The starting design was a 66-residue minibinder whose two helices, joined by a short loop, lay against a TylF/MycF/NovP-related O-methyltransferase from Pseudomonadota. All structures and binding effects described here were model predictions and should not be taken as experimental findings.

Target sequence: AWVAKNVLSRKIPGDFVECACYKGTSARIICDYVDFANTNKNYYLYDLFEHDDSMVHHAMPDHGITLFDRVKKRFESFSNVIVTKGFVPQILDEISPENISFLHIDLNNAPAEVGALDRLFDRLSAGGILILDDYGWRAYREQKLAEDIWLAARGYEVLELPTGQGLVIK

Starting binder sequence: SEELRRRLERLRRETVRLYREYFRRKREFDDGGFTPELYAAYFEAFVAYTNALDRFLEVYIELRRQ

Here is the predicted structure of the unmutated complex.
Amino acid sequence: AWVAKNVLSRKIPGDFVECACYKGTSARIICDYVDFANTNKNYYLYDLFEHDDSMVHHAMPDHGITLFDRVKKRFESFSNVIVTKGFVPQILDEISPENISFLHIDLNNAPAEVGALDRLFDRLSAGGILILDDYGWRAYREQKLAEDIWLAARGYEVLELPTGQGLVIK
Amino acid sequence: SEELRRRLERLRRETVRLYREYFRRKREFDDGGFTPELYAAYFEAFVAYTNALDRFLEVYIELRRQ
Repeated sequence: AWVAKNVLSRKIPGDFVECACYKGTSARIICDYVDFANTNKNYYLYDLFEHDDSMVHHAMPDHGITLFDRVKKRFESFSNVIVTKGFVPQILDEISPENISFLHIDLNNAPAEVGALDRLFDRLSAGGILILDDYGWRAYREQKLAEDIWLAARGYEVLELPTGQGLVIK
Repeated sequence: SEELRRRLERLRRETVRLYREYFRRKREFDDGGFTPELYAAYFEAFVAYTNALDRFLEVYIELRRQ
């Protein structure tokens, strides 16, 4: 949210991207906070939206509505939010923005994180911001190492925030 | 300066506390059927942690300058 508001106030060119958005609630609260519907940017959200067993037997049999459908409905009032079902990073080759001002990665998987960086980081505008959601968490030390190596090879250092998120300013 | 370092540490602790509250409210909202009451609590916590982090970063940047 701080990043989203910061990027918008500095008028950094490029769209918003979140990989992966799961239930979309983090992206929705950002949209409400910054009044995203009234921006000239698009917000790209990606997830597999796969049902776990608990979702299948308590959510799907009664209503026939998938997680993907529910997340799309959460953003129905936003013409500039694009929800895409697919496997990250491969889905990014099919649909993704050319320019990015805010890139939020929360994949909990080192190869997937690096794959997303490989495809999207170069599209991040000067002054644009990358957030690595689980950067400082103990369970994701291998992920942190892979991200550190990938970014250091390109001259970037990650600032670990008090929240444990990693921050990079392009 | 010593004053900025003390302020940074206070802001760090405050940010961590508010982020934990935000995370808790987010879980309650995600698990609680997406009610307006739960969303309002989640949004309030979101704003509070966001403001604290912003202040922390302002002091952090100032301290890095010298």

The binder's first helix ran from the target's Pro162 and Thr163 to its Lys23 and Thr25, and the loop carried Phe34 next to the target's Arg74. The second helix returned across the target's Ile29, Tyr33 and Trp2, ending beside its Leu159. Replacements always refer to the binder, and each trial was built on and compared with the incumbent, the best design up to that point.

In the first trial, the K26Q, F46L mutant was expected to bind the target far more avidly than the starting design, and it became the incumbent. On the first helix, Lys26 had hydrogen-bonded to the target's Thr25, whereas Gln26 bonded to Ser26. On the second, Leu46 kept the phenylalanine's contacts with the target's Ala1, Ile29 and Tyr33 but gave up Ile30. A neutral amide may have suited a region already bearing positive charges, or leucine may have fitted more easily; the two effects could not be separated.

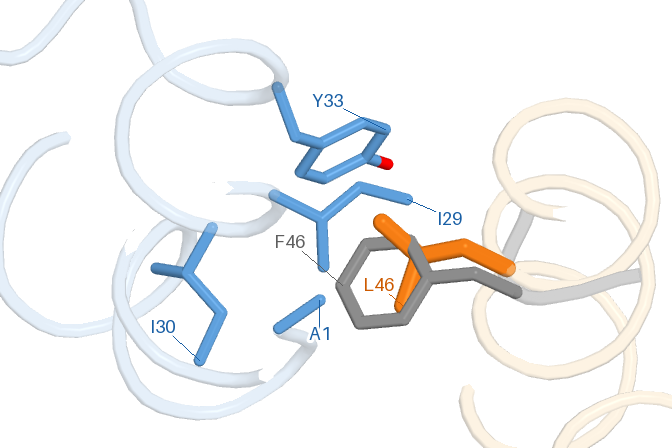
F46L beside the target's Ala1, Ile29, Ile30 and Tyr33, with the old side chain gray, the new one orange and target residues blue. Here and below, any dashes link polar atoms that lie close in one sampled model; some don't hold up in repeat predictions, and the text doesn't count them.

The V16A variant was predicted to bind more avidly than the incumbent and was carried forward. Val16, on the first helix, had rested against the target's Pro162, which alanine only grazed. The binder's Tyr49 also lost a hydrogen bond to the target's Gln165. These losses did not explain the gain, though a smaller side chain may have eased crowding around the proline.

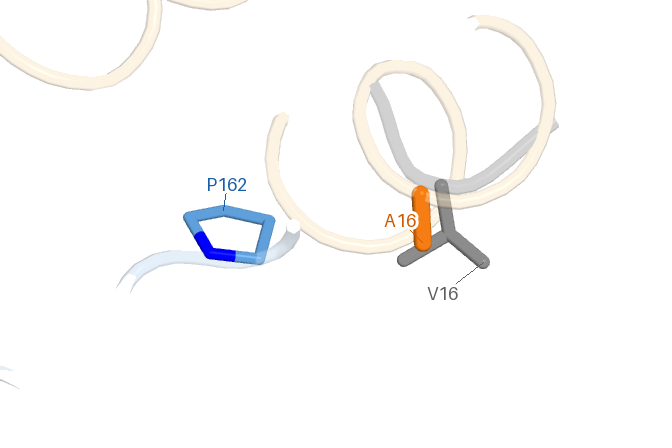
V16A beside the target's Pro162.

For D30E with F34E, the predicted call was better, and both replacements joined the incumbent. Glu30 kept the aspartate's hydrogen bond and packing with the target's Thr25, and its longer chain also lay against Lys23 and formed a salt bridge with it. In the loop, Phe34 had by then only brushed the target's Arg74, while Glu34 made salt bridges to both Arg70 and Arg74. Matching acids to this basic patch was a plausible source of the gain. The binder's Gln26 also picked up a bond to Thr25, and Ala16 settled against Pro162.

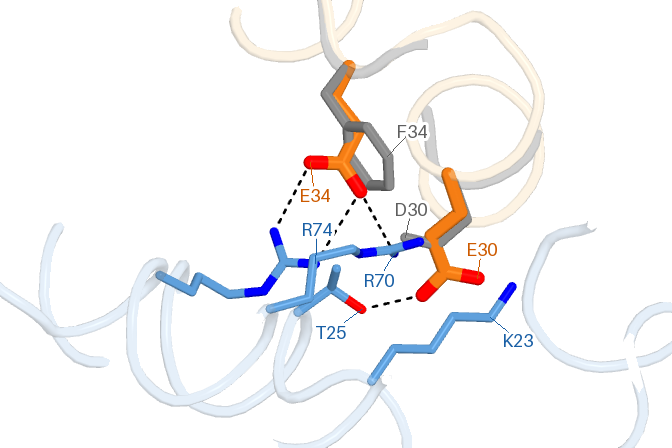
D30E and F34E with the target's Lys23, Thr25, Arg70 and Arg74.

The D54N, F56L mutant was expected to bind less avidly than the incumbent and was dropped. Both positions lay on the second helix. Asn54 packed and hydrogen-bonded with the target's Trp2 as aspartate had, and Leu56 still met the target's Pro162. Aromatic rings stack well on proline, so losing the phenylalanine may have mattered, but the largely unchanged contacts did not settle this.

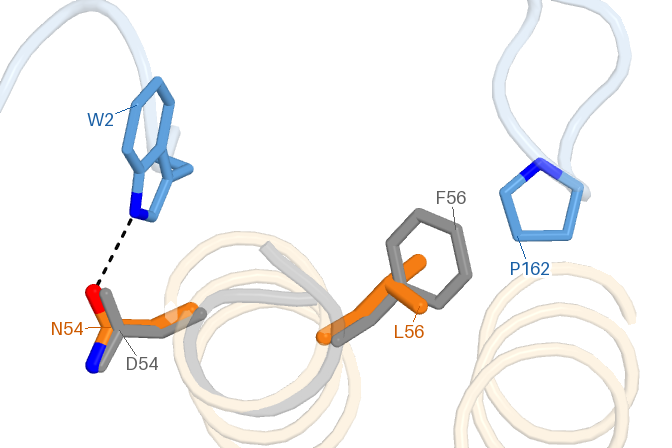
D54N and F56L with the target's Trp2 and Pro162.

The Q26M, Y39E variant was predicted to bind far less avidly than the incumbent, and no reliable pose emerged. Gln26 had bonded to the target's Thr25 and Ser26, a role methionine is poorly equipped for. Tyr39, early in the second helix, had covered the target's Ile29 and bonded to Asp32. Glutamate there would remove the ring and bring like charges together, so either replacement could have been responsible.

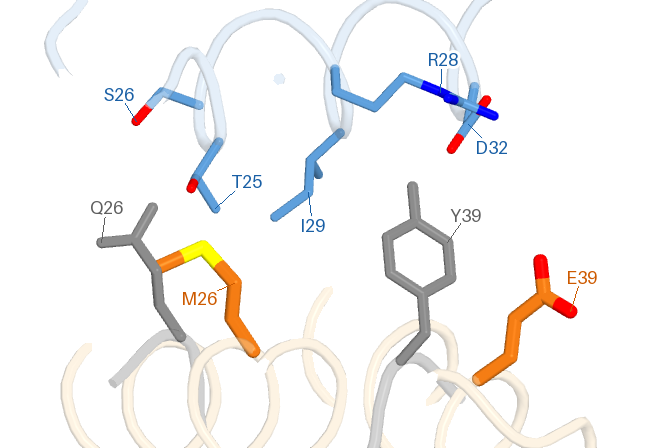
Y39E and Q26M with the target's Thr25, Ser26, Arg28, Ile29 and Asp32.

For Q26N with T50F, the predicted call was far worse. The shorter Asn26 held the target's Thr25 but no longer bonded to Ser26. Phe50, midway along the second helix, touched the target's Ala1, Trp2 and Tyr33 just as threonine had, but the binder's Leu46 came away from Ala1 and its Leu53 from Trp2. The bulky ring may have propped its neighbors off the surface.

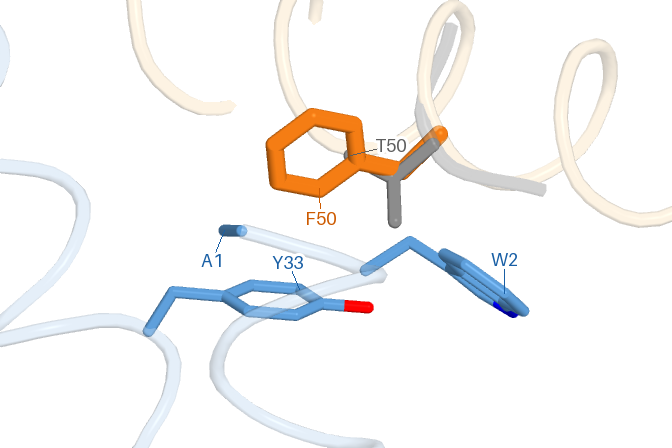
T50F among the target's Ala1, Trp2 and Tyr33.

The A16L, F29I mutant was expected to bind far less avidly than the incumbent, and it could not be placed with confidence. Ala16 had sat against the target's Pro162, and Phe29, late in the first helix, against Thr25. Since alanine had already outperformed valine, crowding by leucine was a reasonable suspicion, although losing the ring at 29 could also have contributed.

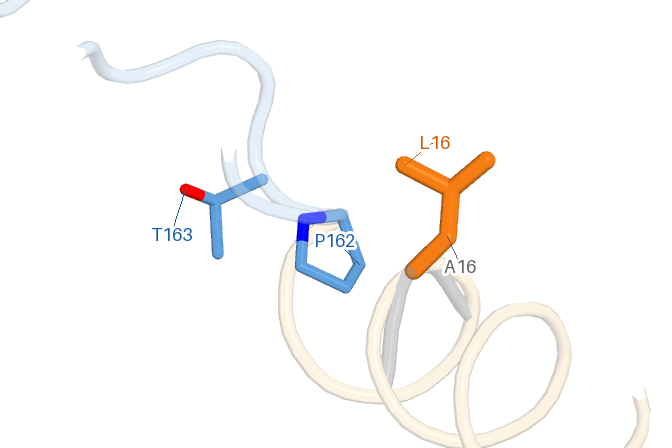
A16L near the target's Pro162 and Thr163, with the variant laid onto the earlier design's pose.

The E30T, F43I variant was predicted to bind far less avidly than the incumbent, again with no dependable pose. Threonine lacked the length and charge with which Glu30 had engaged the target's Lys23. On the second helix, Phe43 had spanned the target's Ile29, Asp32 and Tyr33, a stretch isoleucine would probably cover less well. Both new residues were also beta-branched, which tends to disfavor helices.

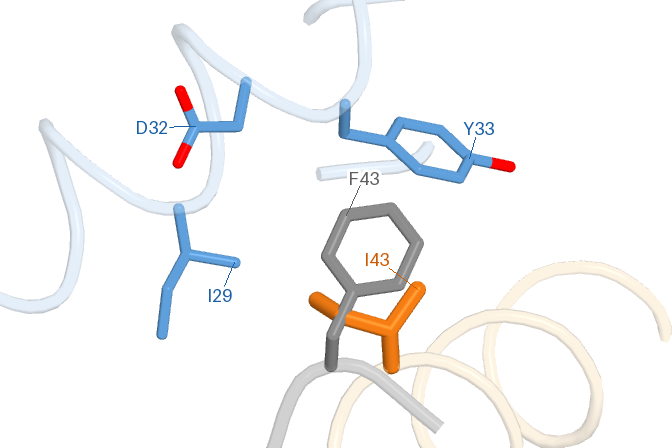
F43I beside the target's Ile29, Asp32 and Tyr33.

For Y42Q with L57R, the predicted call was worse. Both lay on the second helix, where Gln42 still touched the target's Ile29 but lost the tyrosine's hydrogen bond to the Thr25 backbone, and Arg57 leaned on Trp2 as leucine had. Elsewhere, the binder's Tyr22 gained contact with Ile29, while the Glu30 salt bridge and the Gln26 bond to Thr25 disappeared. Putting polar side chains on two largely nonpolar spots may have been the cost.

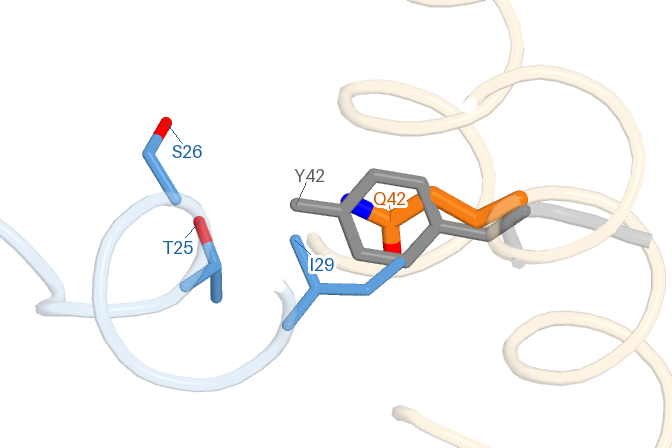
Y42Q near the target's Thr25, Ser26 and Ile29.

The Q26L, V47T mutant was expected to bind far less avidly than the incumbent and yielded no trustworthy pose. Leucine could not reproduce the glutamine's hydrogen bonds to the target's Thr25 and Ser26. Threonine introduced a hydroxyl where Val47, on the second helix, had pressed against the target's Tyr33. This repeated the pattern of poor results on replacing Gln26, though always alongside another replacement.

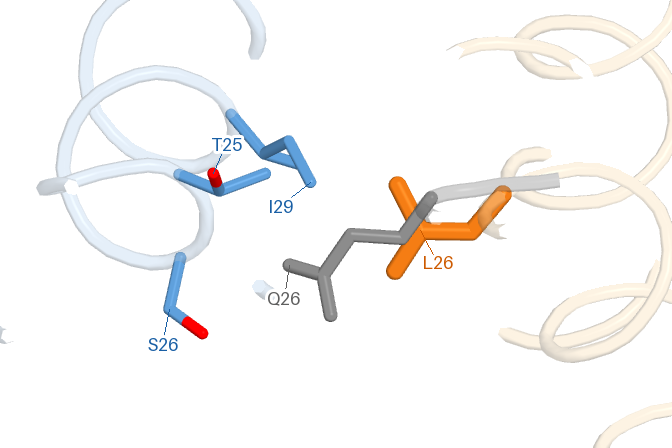
Q26L near the target's Thr25, Ser26 and Ile29.

The D31G, Y60M variant was predicted to bind about as well as the incumbent, which stayed in place. Asp31, at the end of the first helix, had only skimmed the target's Lys23, and glycine made no lasting contact. Met60 took over the tyrosine's packing against the target's Leu159, suggesting that a nonpolar chain sufficed there. The binder's Glu30 lost its salt bridge without an evident net penalty.

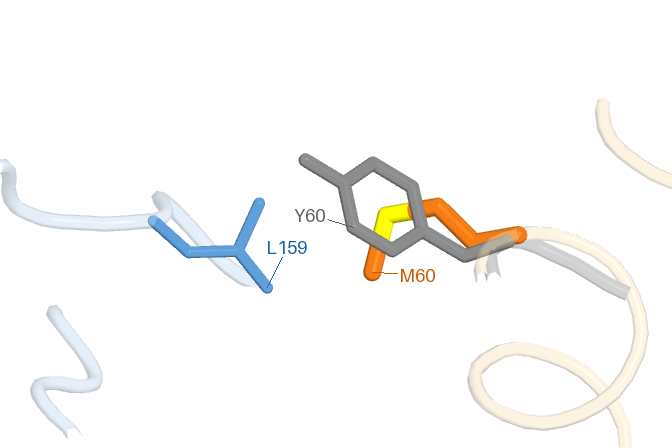
Y60M beside the target's Leu159.

For Y42F with D54A, the predicted call was no difference, so neither was kept. Phe42 gave up the hydrogen bond to the target's Thr25 backbone but packed against both Thr25 and Ile29. Ala54 lost the aspartate's bond to the target's Trp2 and hardly reached it. Neither bond appeared essential, and, set beside Y42Q, the result hinted that the ring at 42 mattered more than its hydroxyl.

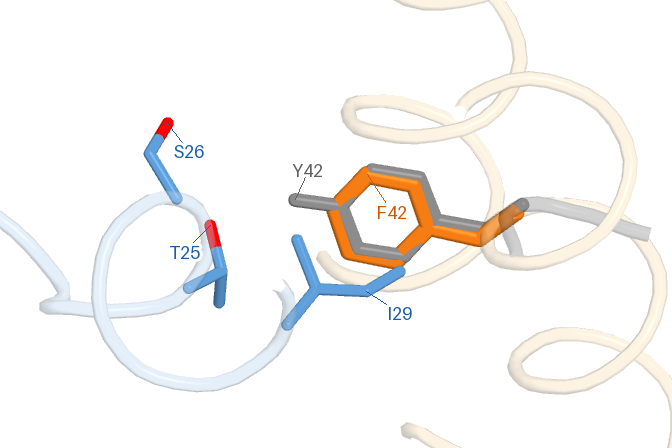
Y42F near the target's Thr25, Ser26 and Ile29.

The E30D, L53E mutant was expected to bind less avidly than the incumbent. Asp30 retained the target's Thr25 but lost both packing and salt bridge with Lys23, and the binder's Gln26 lost both of its hydrogen bonds. On the second helix, Leu53 had nestled against the target's Trp2 and Leu161, whereas glutamate made only glancing contact with these and Thr163. Either the shorter acid or the lost nonpolar packing could have accounted for the decline.

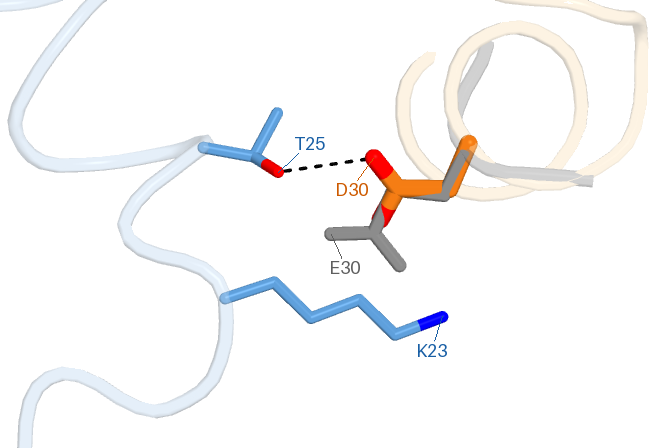
E30D with the target's Lys23 and Thr25.

The E34Q, F43L variant was predicted to bind less avidly than the incumbent. The neutral Gln34 exchanged salt bridges with the target's Arg70 and Arg74 for a hydrogen bond to Arg74 alone. Leu43 kept the target's Ile29 but no longer reached Asp32 or Tyr33. Each replacement thinned the interface, and their shares of the loss remained unknown.

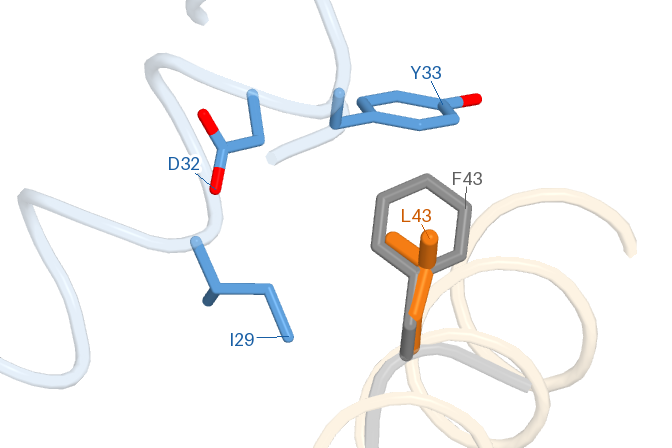
F43L beside the target's Ile29, Asp32 and Tyr33.

For L53E with D54A, the predicted call was no difference, and the incumbent stood. Glu53 again surrendered the leucine's close packing with the target's Trp2 and Leu161, and Ala54 had little contact with Trp2. The binder's Tyr49 gained a hydrogen bond to the target's Ala1 backbone, perhaps compensating. Tolerance of glutamate here pointed toward E30D as the likelier cause of the earlier decline with L53E.

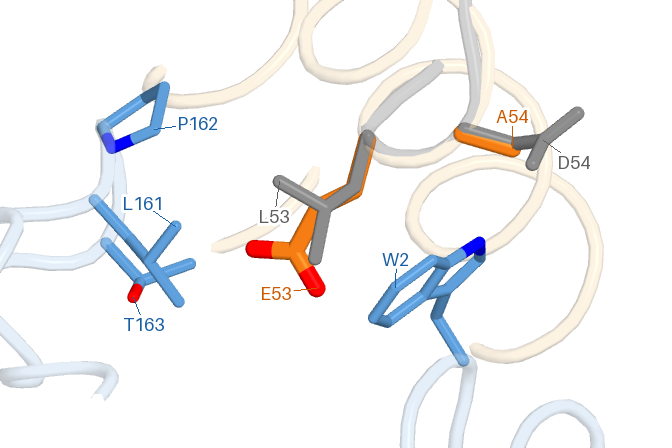
L53E and D54A with the target's Trp2, Leu161, Pro162 and Thr163.

The single D54A mutant was expected to bind much as the incumbent did and was not adopted. It showed in isolation that the aspartate's packing and hydrogen bond with the target's Trp2 were dispensable in the model, even though the binder's Glu30 salt bridge also lapsed. That made F56L the stronger suspect in the D54N, F56L pair, although asparagine was never tried alone.

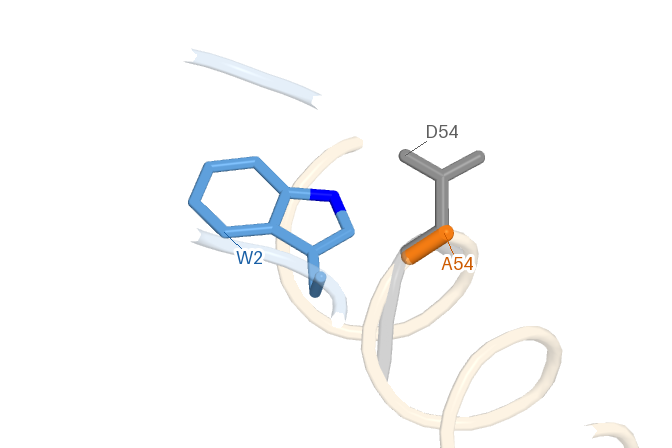
D54A beside the target's Trp2.

The Y19I, E30D variant was predicted to bind less avidly than the incumbent. Ile19, on the first helix, preserved the tyrosine's contact with the target's Thr163. Asp30 again fell short of Lys23, and the binder's Gln26 lost its bond to Thr25. The recurrence argued for glutamate at 30, though Y19I could have contributed. Because the salt bridge had vanished harmlessly in other trials, the longer chain's packing may have counted too.

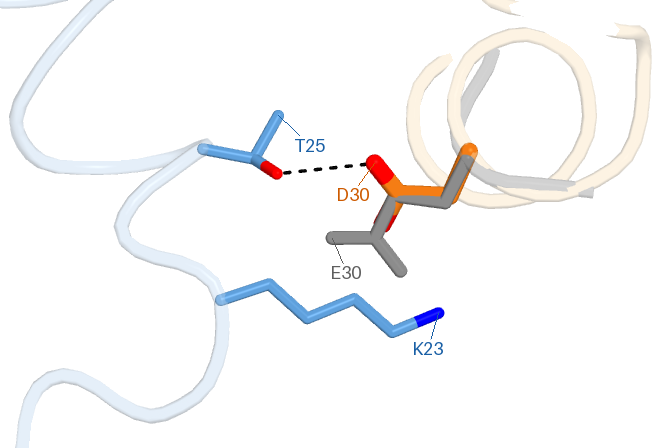
E30D with the target's Lys23 and Thr25.

For Q26K with L46F, which restored two starting residues, the predicted call was worse. Lys26 made only slight contact with the target's Thr25 and Ser26, in place of two hydrogen bonds. Phe46 regained the target's Ile30, but the binder's Tyr39 left Ile29, and the Glu30 salt bridge was lost. This agreed with the first trial, again without separating the pair.

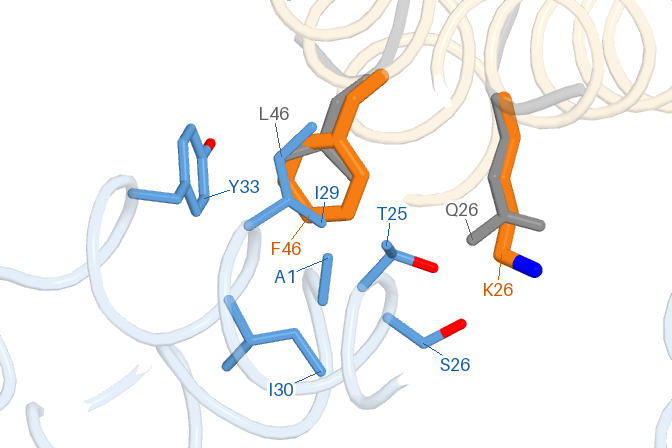
L46F and Q26K with the target's Ala1, Thr25, Ser26, Ile29, Ile30 and Tyr33.

The F29Y, F56Y mutant was expected to bind about as well as the incumbent and did not displace it. Tyr29 lay on the target's Thr25 and Tyr56 on Pro162, as the phenylalanines had. The rings apparently did the work, with the added hydroxyls finding no partner on the target.

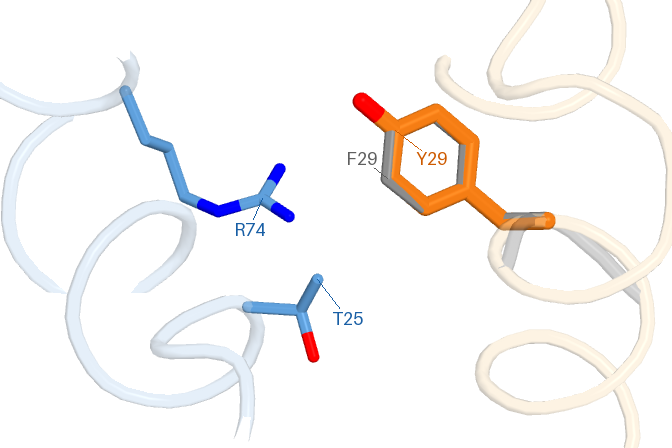
F29Y near the target's Thr25 and Arg74.

The best design overall carried V16A, K26Q, D30E, F34E and F46L. It had a confidently modelled interface and was predicted to bind far better than the starting design.

Final binder sequence: SEELRRRLERLRRETARLYREYFRRQREFEDGGETPELYAAYFEALVAYTNALDRFLEVYIELRRQ

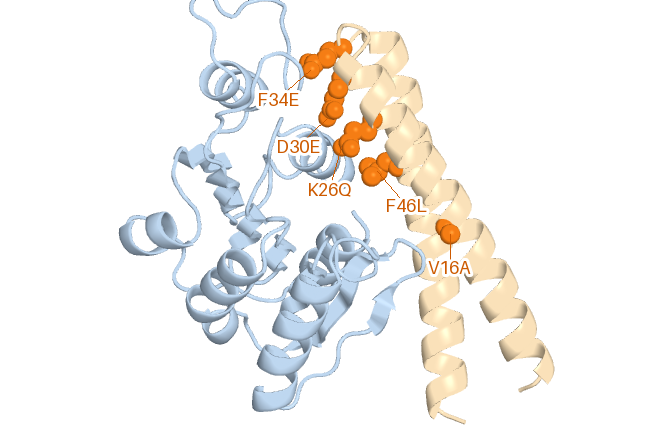
The whole final complex, with the target pale blue, the binder pale orange and side chains that differ from the start as orange spheres.

At the polar end of the site, the predictions favored glutamine at binder position 26 for the target's Thr25 and Ser26, and glutamates at 30 and 34 for its Lys23, Arg70 and Arg74. Across the target's Ile29 and Tyr33, they favored aromatic rings at 39, 42 and 43, leucine at 46, and compact residues at 47 and 50. The target's Pro162 was best served by alanine at 16 and a ring at 56, and its Thr25 by a ring at 29. Positions 31, 53, 54 and 60 tolerated the substitutions seen in neutral trials.

The predictions weighed against extra bulk at 16 or 50, a nonpolar, shorter or positive side chain at 26, a shorter one at 30, loss of charge at 34, an acid facing the target's Asp32, and removal of the interface rings at 29, 39, 42, 43 and 56. Only V16A and D54A were tried alone, so the other preferences remained inferences from paired replacements.